Student: The target is a putative transcriptional regulator from bacteria.

Target sequence: MKDGEPCLLNQNNPSRETLDLIADKWAVLVIFALREGERRFAQLHRDIEGITQKMLIQTLRGMERDGLVERKVYPVIPPKVEYRLSPLGLSLKPLLALISDWSKANLKKVHAARQRYDRARKKDAG

Starting minibinder sequence: SPLTWKEIVAKAKDDADLMIEIVLRQDNLKKRYKILEKLFKEAKKWYKEKHGATLFMEEDENGEIIIYIRNKKGEEAVLVSVKLD

Structure prediction before any mutation:
Amino acid sequence: MKDGEPCLLNQNNPSRETLDLIADKWAVLVIFALREGERRFAQLHRDIEGITQKMLIQTLRGMERDGLVERKVYPVIPPKVEYRLSPLGLSLKPLLALISDWSKANLKKVHAARQRYDRARKKDAG
Amino acid sequence: SPLTWKEIVAKAKDDADLMIEIVLRQDNLKKRYKILEKLFKEAKKWYKEKHGATLFMEEDENGEIIIYIRNKKGEEAVLVSVKLD
């Protein structure tokens, strides 16, 4: 769908909600951590370096609300809780792979541009 | 064969993480404390019976909940440290 689509520059464009979703670093990392199947909470907490328990729970709860993640509680003792991507959540994997590919190809260029900018500002300040 | 102390601690850390996940899913603080108390009591019984290890739970003046485990030799490990609010 090319011509006649609502412009993303319009604040009322509903596709802006997708930008918010993919801009959430922790949600993206959860999708990555779940891409090969279900995980227990403790596995996710260990695998996603730097995330706190509170942030992980908040992220997972929001993703459940958005229909991206499924939480399953097994009625055993002690309880077992697993998380997995829903079919909707799985459909985001190709998009995230494209973002990863761009990063692999271009991040050094970003860093170089950043260094040039920062050096120019130091030179002007001094 | 029986688990080593290191293996018991690793399992207990995973169980404590799960306990906190269940607790923090509750919508209000009073319910979080009630559920935590119940789950801790069950876990304490389990680790005593299965491994001869004792769980402890303490809350400091800042509201930080600390759960740790001690074996019969007096060795200790912190399992989780978290605020519920």
């Amino acid at each position: 769908m090319k011509d006649g689509e609502p412009c993303l520059l319009n604040q009322n464009n509903p596709s802006r909600e997708t930008l918010d979703l993919i801009a959430d670093k922790w949600a993206v990392l959860v999708i990555f951590a779940l891409r090969e199947g279900e995980r227990r909470f403790a596995q996710l907490h260990r695998d996603i370096e730097g995330i706190t328990q509170k942030m992980l729970i908040q992220t997972l709860r929001g993703m459940e609300r958005d229909g991206l993640v499924e939480r399953k509680v097994y009625p055993v003792i002690p309880p077992k809780v697993e998380y997995r991507l829903s079919p909707l959540g799985l459909s985001l994997k190709p998009l995230l792979a494209l973002i990863s590919d761009w990063s692999k190809a271009n991040l050094k260029k970003v860093h170089a541009a950043r260094q040039r900018y920062d050096r120019a500002r130091k030179k002007d300040a001094g | 064969s029986p688990l080593t102390w290191k293996e018991i601690v690793a399992k207990a850390k995973d169980d404590a993480d799960l306990m906190i996940e269940i607790v923090l899913r509750q919508d209000n603080l009073k319910k979080r404390y009630k559920i935590l108390e119940k789950l801790f009591k069950e876990a304490k019984k389990w680790y005593k019976e299965k491994h001869g290890a004792t769980l402890f739970m303490e809350e400091d003046e800042n509201g930080e909940i600390i759960i740790y485990i001690r074996n019969k030799k007096g060795e200790e490990a912190v399992l989780v440290s978290v605020k519920l609010d």

The structures and binding effects here are model predictions, so experiments might show something different.

Round 1 is D17Y. In the binder's first helix, D17 rests against target F41, A42 and H45 and hydrogen-bonds to H45 and Q53. Is the variant predicted to strengthen or weaken binding?

Tutor: Predicted to weaken it, so the starting design remains our reference, the best so far. The variant has no reliable placement on the target. Tyrosine's ring is probably too bulky here, and it lacks the carboxylate that made those hydrogen bonds.

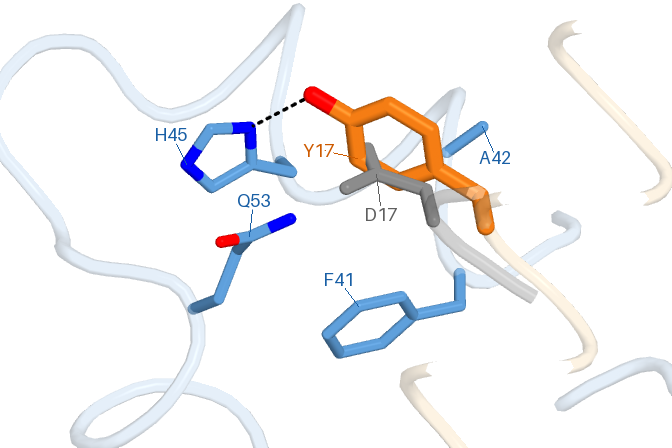
D17Y near target F41, A42, H45 and Q53, with the old side chain gray, the new one orange and target residues blue. These views use one predicted model apiece and draw its polar contacts as dashes; some don't hold up in repeat predictions, and the text doesn't count them.

Student: Binder I22, in the same helix, only grazes target P79. Would I22Y be a step backward?

Tutor: Yes, predicted binding worsens, and the binder's position becomes uncertain. Losing such a light contact hardly explains that, though the larger ring may crowd its surroundings.

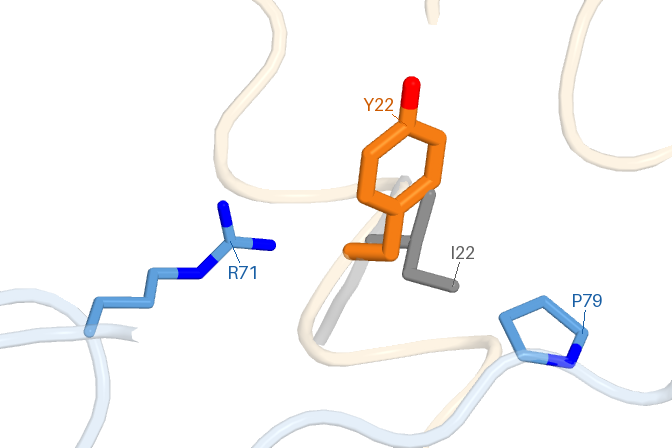
I22Y, overlaid on the reference pose, near target R71 and P79.

Student: Round 3 is R25K+L84A. Binder R25, in the first helix, forms a salt bridge with target E64, lies against R71 and shares a backbone hydrogen bond with R61, despite both arginines' like charge. Binder L84, in the tail, brushes target K54. Does the pair make a better or a worse binder?

Tutor: A worse one, by prediction, with no dependable bound arrangement. R25 has more contacts to lose, but this round alone cannot separate the mutations.

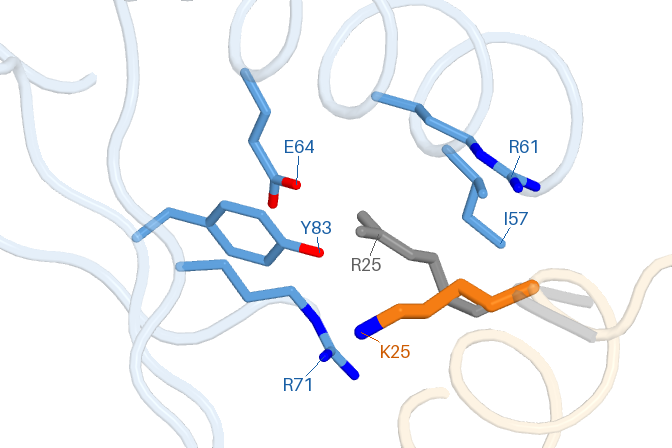
R25K, overlaid on the reference pose, near target R61, E64 and R71.

Student: Binder E21, also in the first helix, touches target F41 and I57, forms a salt bridge with R71 and hydrogen-bonds to Y83. Does E21Q leave the target bound more firmly?

Tutor: No, less firmly in the model, which cannot place it convincingly. Glutamine has nearly glutamate's shape but no charge, so the salt bridge probably matters.

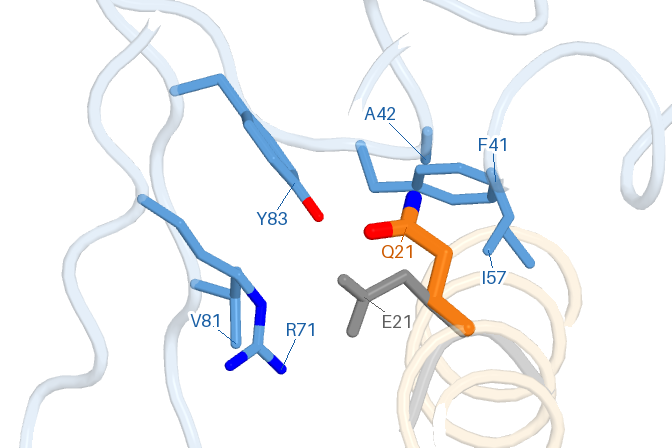
E21Q, overlaid on the reference pose, near target F41, I57, R71 and Y83.

Student: V80, in the binder's third strand, makes only glancing contact with target Q53. How would V80T fare?

Tutor: Likely on par with the reference, so it is not kept. Threonine is about valine's size, and its hydroxyl hydrogen-bonds to Q53. That bond may simply replace one to water, bringing little net gain.

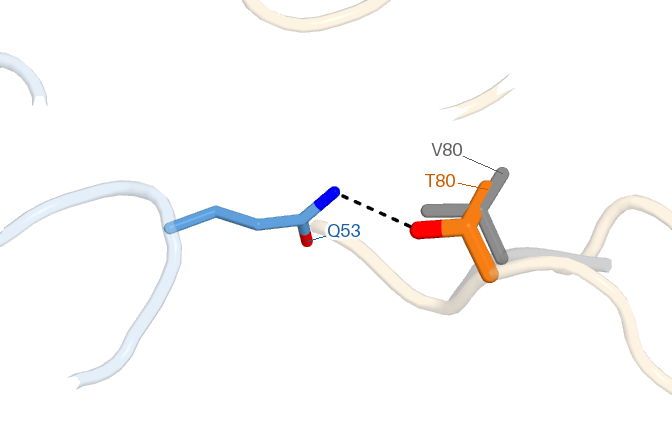
V80T beside target Q53.

Student: Round 6 is R25K alone, changing the arginine that pairs with target E64 and lies by R61 and R71. Does predicted binding strengthen or weaken?

Tutor: It weakens, again without a trustworthy pose, so R25K does harm even without L84A. Lysine keeps the positive charge, which suggests that arginine's reach or its flat, hydrogen-bonding tip is what suits this spot.

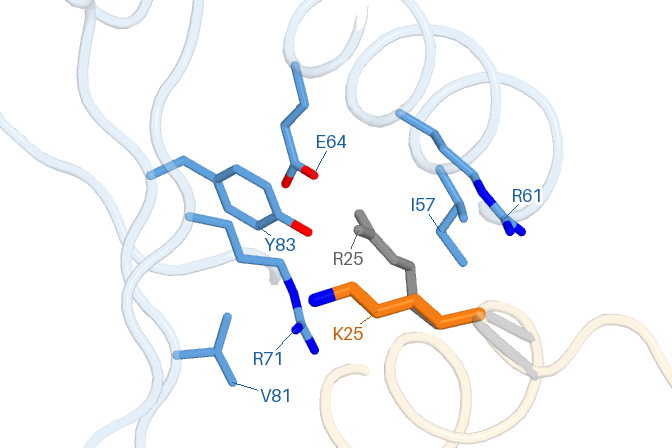
R25K alone, overlaid on the reference pose, near target R61, E64 and R71.

Student: E21A trims the binder glutamate that meets target F41, I57, R71 and Y83. Would that be a step backward?

Tutor: Yes, binding is expected to worsen, and no clear pose emerges. Alanine can make neither the salt bridge nor the hydrogen bond, and offers less surface for packing. That agrees with E21Q in pointing to the carboxylate.

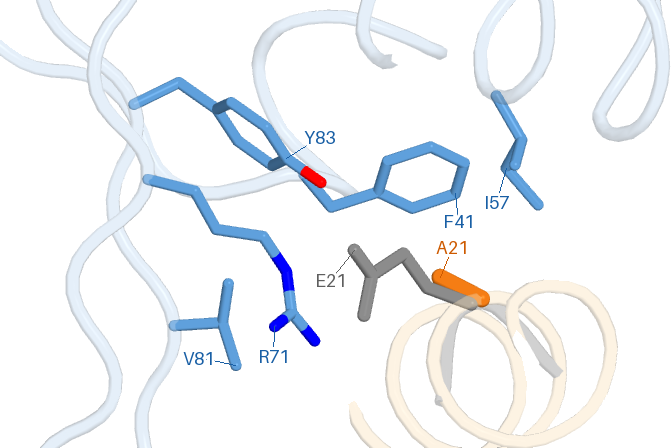
E21A, overlaid on the reference pose, near target F41, I57, R71 and Y83.

Student: R25D reverses the charge of the binder residue that sits among target R61, E64 and R71. Better binder or worse?

Tutor: A worse binder in the prediction, with its placement unresolved. The target's arginines might seem to invite an acid, but aspartate is short and could repel E64. With lysine also losing, the position appears to need arginine's shape.

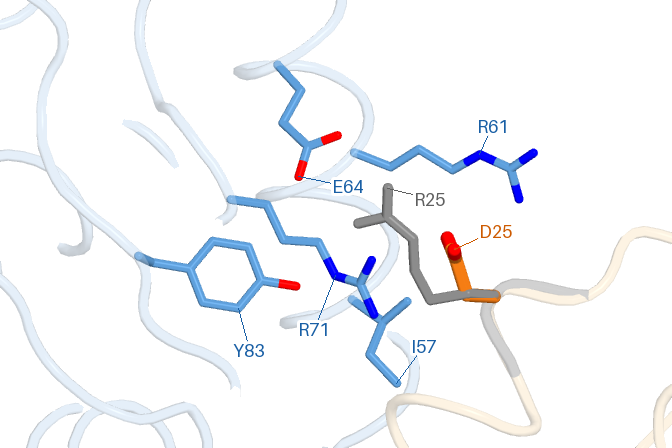
R25D, overlaid on the reference pose, near target R61, E64 and R71.

Student: Next is L24K+D27E. Binder L24 lies against target K54 and I57, and D27, in the loop after the first helix, forms a salt bridge with target R61. Is the target held more firmly?

Tutor: No, less firmly as modelled, and how the pair would sit is unclear. The new lysine could repel K54 and pack poorly on I57, or the longer acid could misalign with R61. Either or both may be responsible.

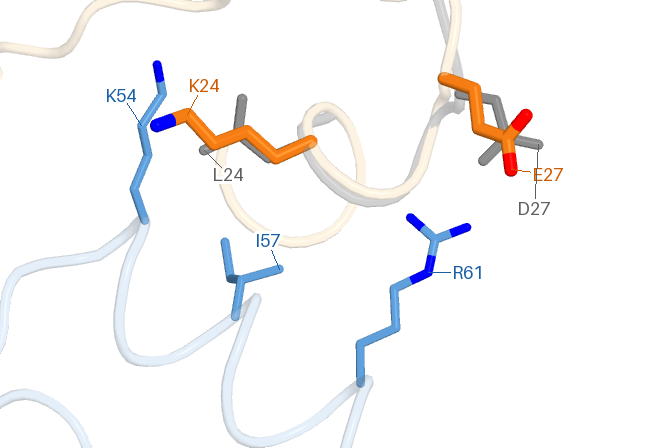
L24K+D27E, overlaid on the reference pose, near target K54, I57 and R61.

Student: Round 10 is K31E+H51D, in the binder's second helix. Neither original residue keeps steady contact with the target. How would this variant fare?

Tutor: Likely better, so it becomes the reference and both mutations carry forward. The new residues make no lasting contact either, so contacts don't explain the gain. A more negative binder may suit a target site rich in arginine and lysine, but neither mutation can be credited alone.

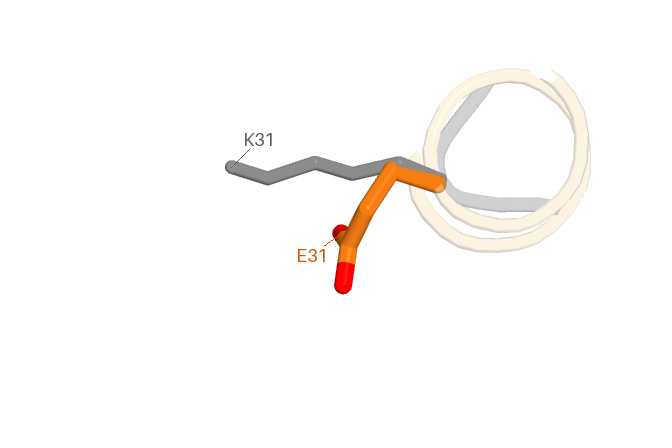
K31E, with no target residue close enough to be drawn.

Student: E21R puts a positive charge where the binder's glutamate pairs with target R71 and hydrogen-bonds to Y83. Is it predicted to strengthen or weaken binding?

Tutor: Predicted to weaken it greatly, leaving no credible pose. Arginine likely turns attraction to R71 into repulsion, while adding bulk beside target F41 and I57.

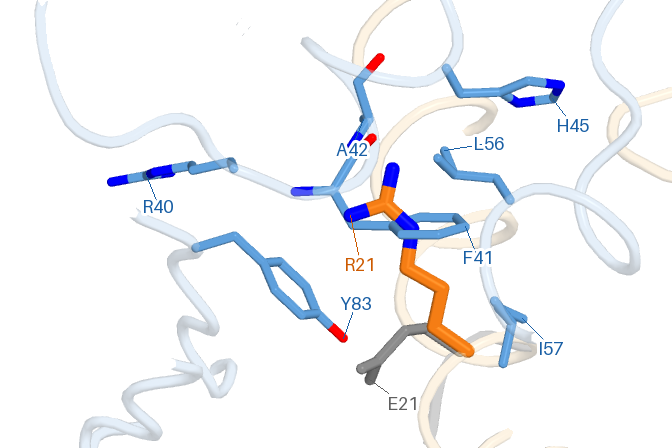
E21R, overlaid on the reference pose, near target F41, I57 and Y83.

Student: D17E lengthens the binder acid that touches target F41 and A42 and hydrogen-bonds to H45 and Q53. Would that be a step backward?

Tutor: No, a predicted step forward, and D17E joins the reference. E17 keeps the contact with A42 and the bond to H45, but lets go of F41 and Q53. Binder I20 and L24 now pack against target Q53, and binder E21 against target Y83, while binder R32 is no longer near the like-charged target R61. Unlike tyrosine, glutamate preserves the carboxylate, and its extra length may let the helix settle better.

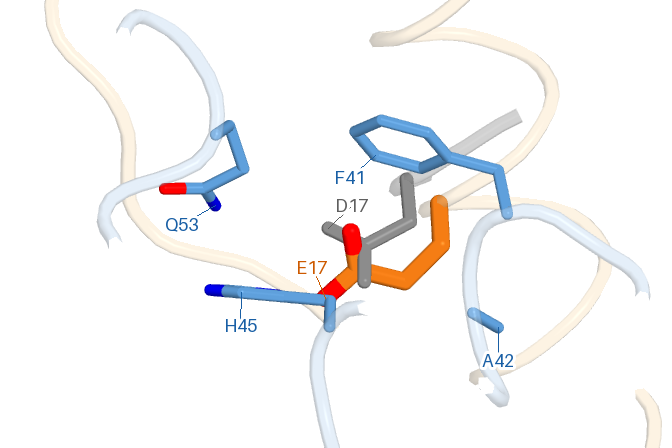
D17E near target F41, A42, H45 and Q53.

Student: Round 13 tries E21Q on this new reference, where binder E21 meets target F41, I57 and Y83 and still pairs with R71. Better binder or worse?

Tutor: A far worse binder by prediction, with no secure placement. The gains elsewhere apparently cannot make up for losing this charge.

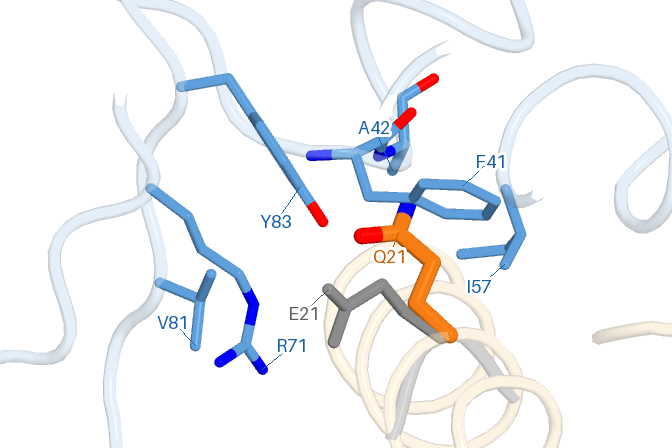
E21Q, overlaid on the updated reference pose, near target F41, I57, R71 and Y83.

Student: Binder I20, in the first helix, now rests on target Q53. Does I20S leave the target bound more firmly?

Tutor: No, less firmly in the model, so I20 stays. Serine only skims target Q53 and I57, and binder L24 loses Q53 too. Binder W46 gains contact with target I77 and P78, but that apparently doesn't compensate. Serine is probably too small here, and it also favors helices less.

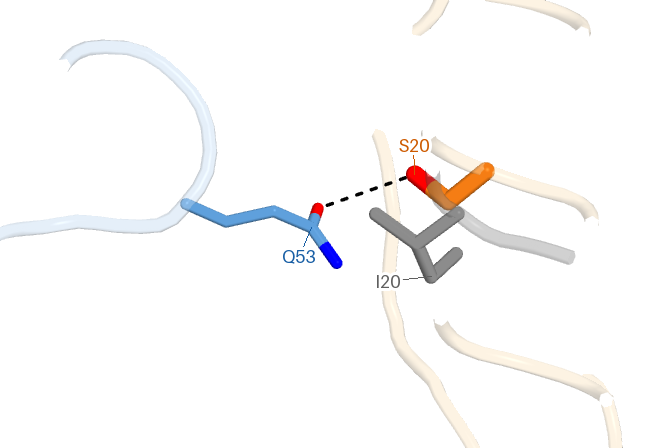
I20S beside target Q53.

Student: Binder L18, in the first helix, sits against target V81. Were the binder to carry L18D, how would it fare?

Tutor: Likely far better, and it becomes the reference. D18 forms a salt bridge with target R40, hydrogen-bonds to the backbone of A42 and V81, and packs against K80 and V81. Binder D15 also pairs with R40, although several contacts with target Q53 disappear. Leucine's contact made the spot look hydrophobic, yet it offers a positive charge and backbone groups that leucine's side chain cannot bond with. A short acid seems well placed to use them.

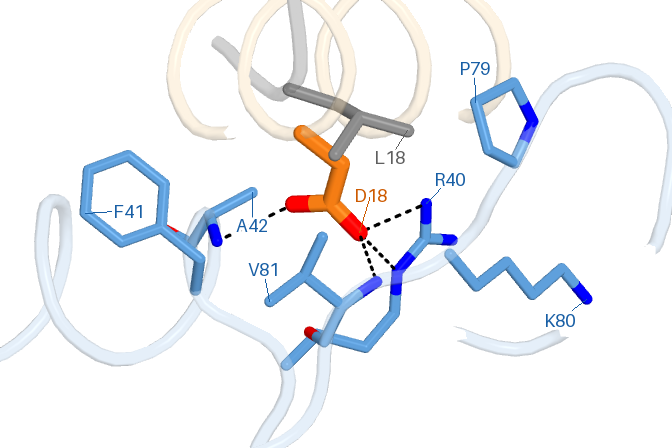
L18D near target R40, A42, K80 and V81.

Student: Binder D15, in the same helix, now has that salt bridge to target R40 and touches P78. Is D15Q predicted to strengthen or weaken binding?

Tutor: Neither; predicted binding stays about the same, and D15 is retained. Glutamine keeps P78 but loses the salt bridge, while binder D14 gains contact with R40 and binder I20 loses target Q53. The bridge may be dispensable because D18 already serves R40.

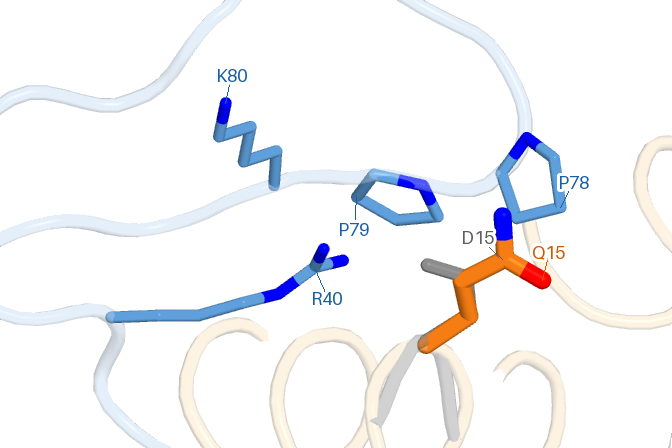
D15Q near target R40 and P78.

Student: Which design is best overall?

Tutor: The one carrying D17E+L18D+K31E+H51D. It is predicted to bind far better than the start, with a confidently modelled interface.

Final sequence: SPLTWKEIVAKAKDDAEDMIEIVLRQDNLKERYKILEKLFKEAKKWYKEKDGATLFMEEDENGEIIIYIRNKKGEEAVLVSVKLD

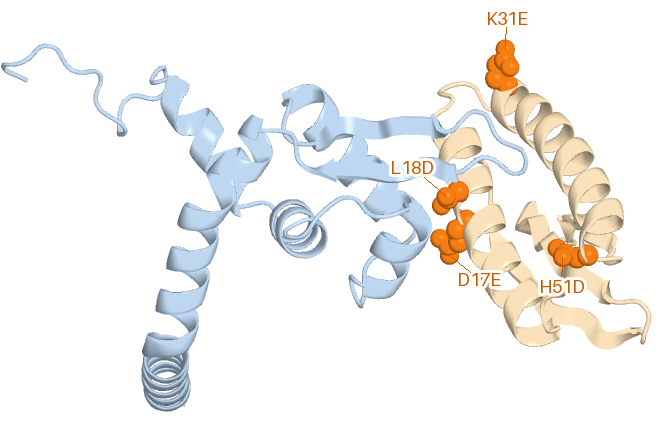
The final complex, with the target pale blue, the binder pale orange and the side chains that differ from the start as orange spheres.

Student: So what does this target want from a binder?

Tutor: The predictions favor a first helix with precisely placed acids: aspartate at 18 for target R40 and the nearby backbone, glutamate at 21 for target R71 and Y83, and glutamate at 17 for target H45. They favor arginine at 25, facing target E64, and isoleucine over serine at 20, against target Q53. Binder L24 and D27 seem worth keeping, though they were only changed together. Acids at 31 and 51 help as a pair without steady contact.

The binder's second helix, including W46, also meets target I77 and P78, and its tail meets target K54, but those contacts are largely untested. Binder positions 15 and 80 tolerate glutamine and threonine, respectively.

The predictions argue against tyrosine at 17 or 22, lysine or aspartate at 25 and, most consistently, removing or reversing the negative charge at 21.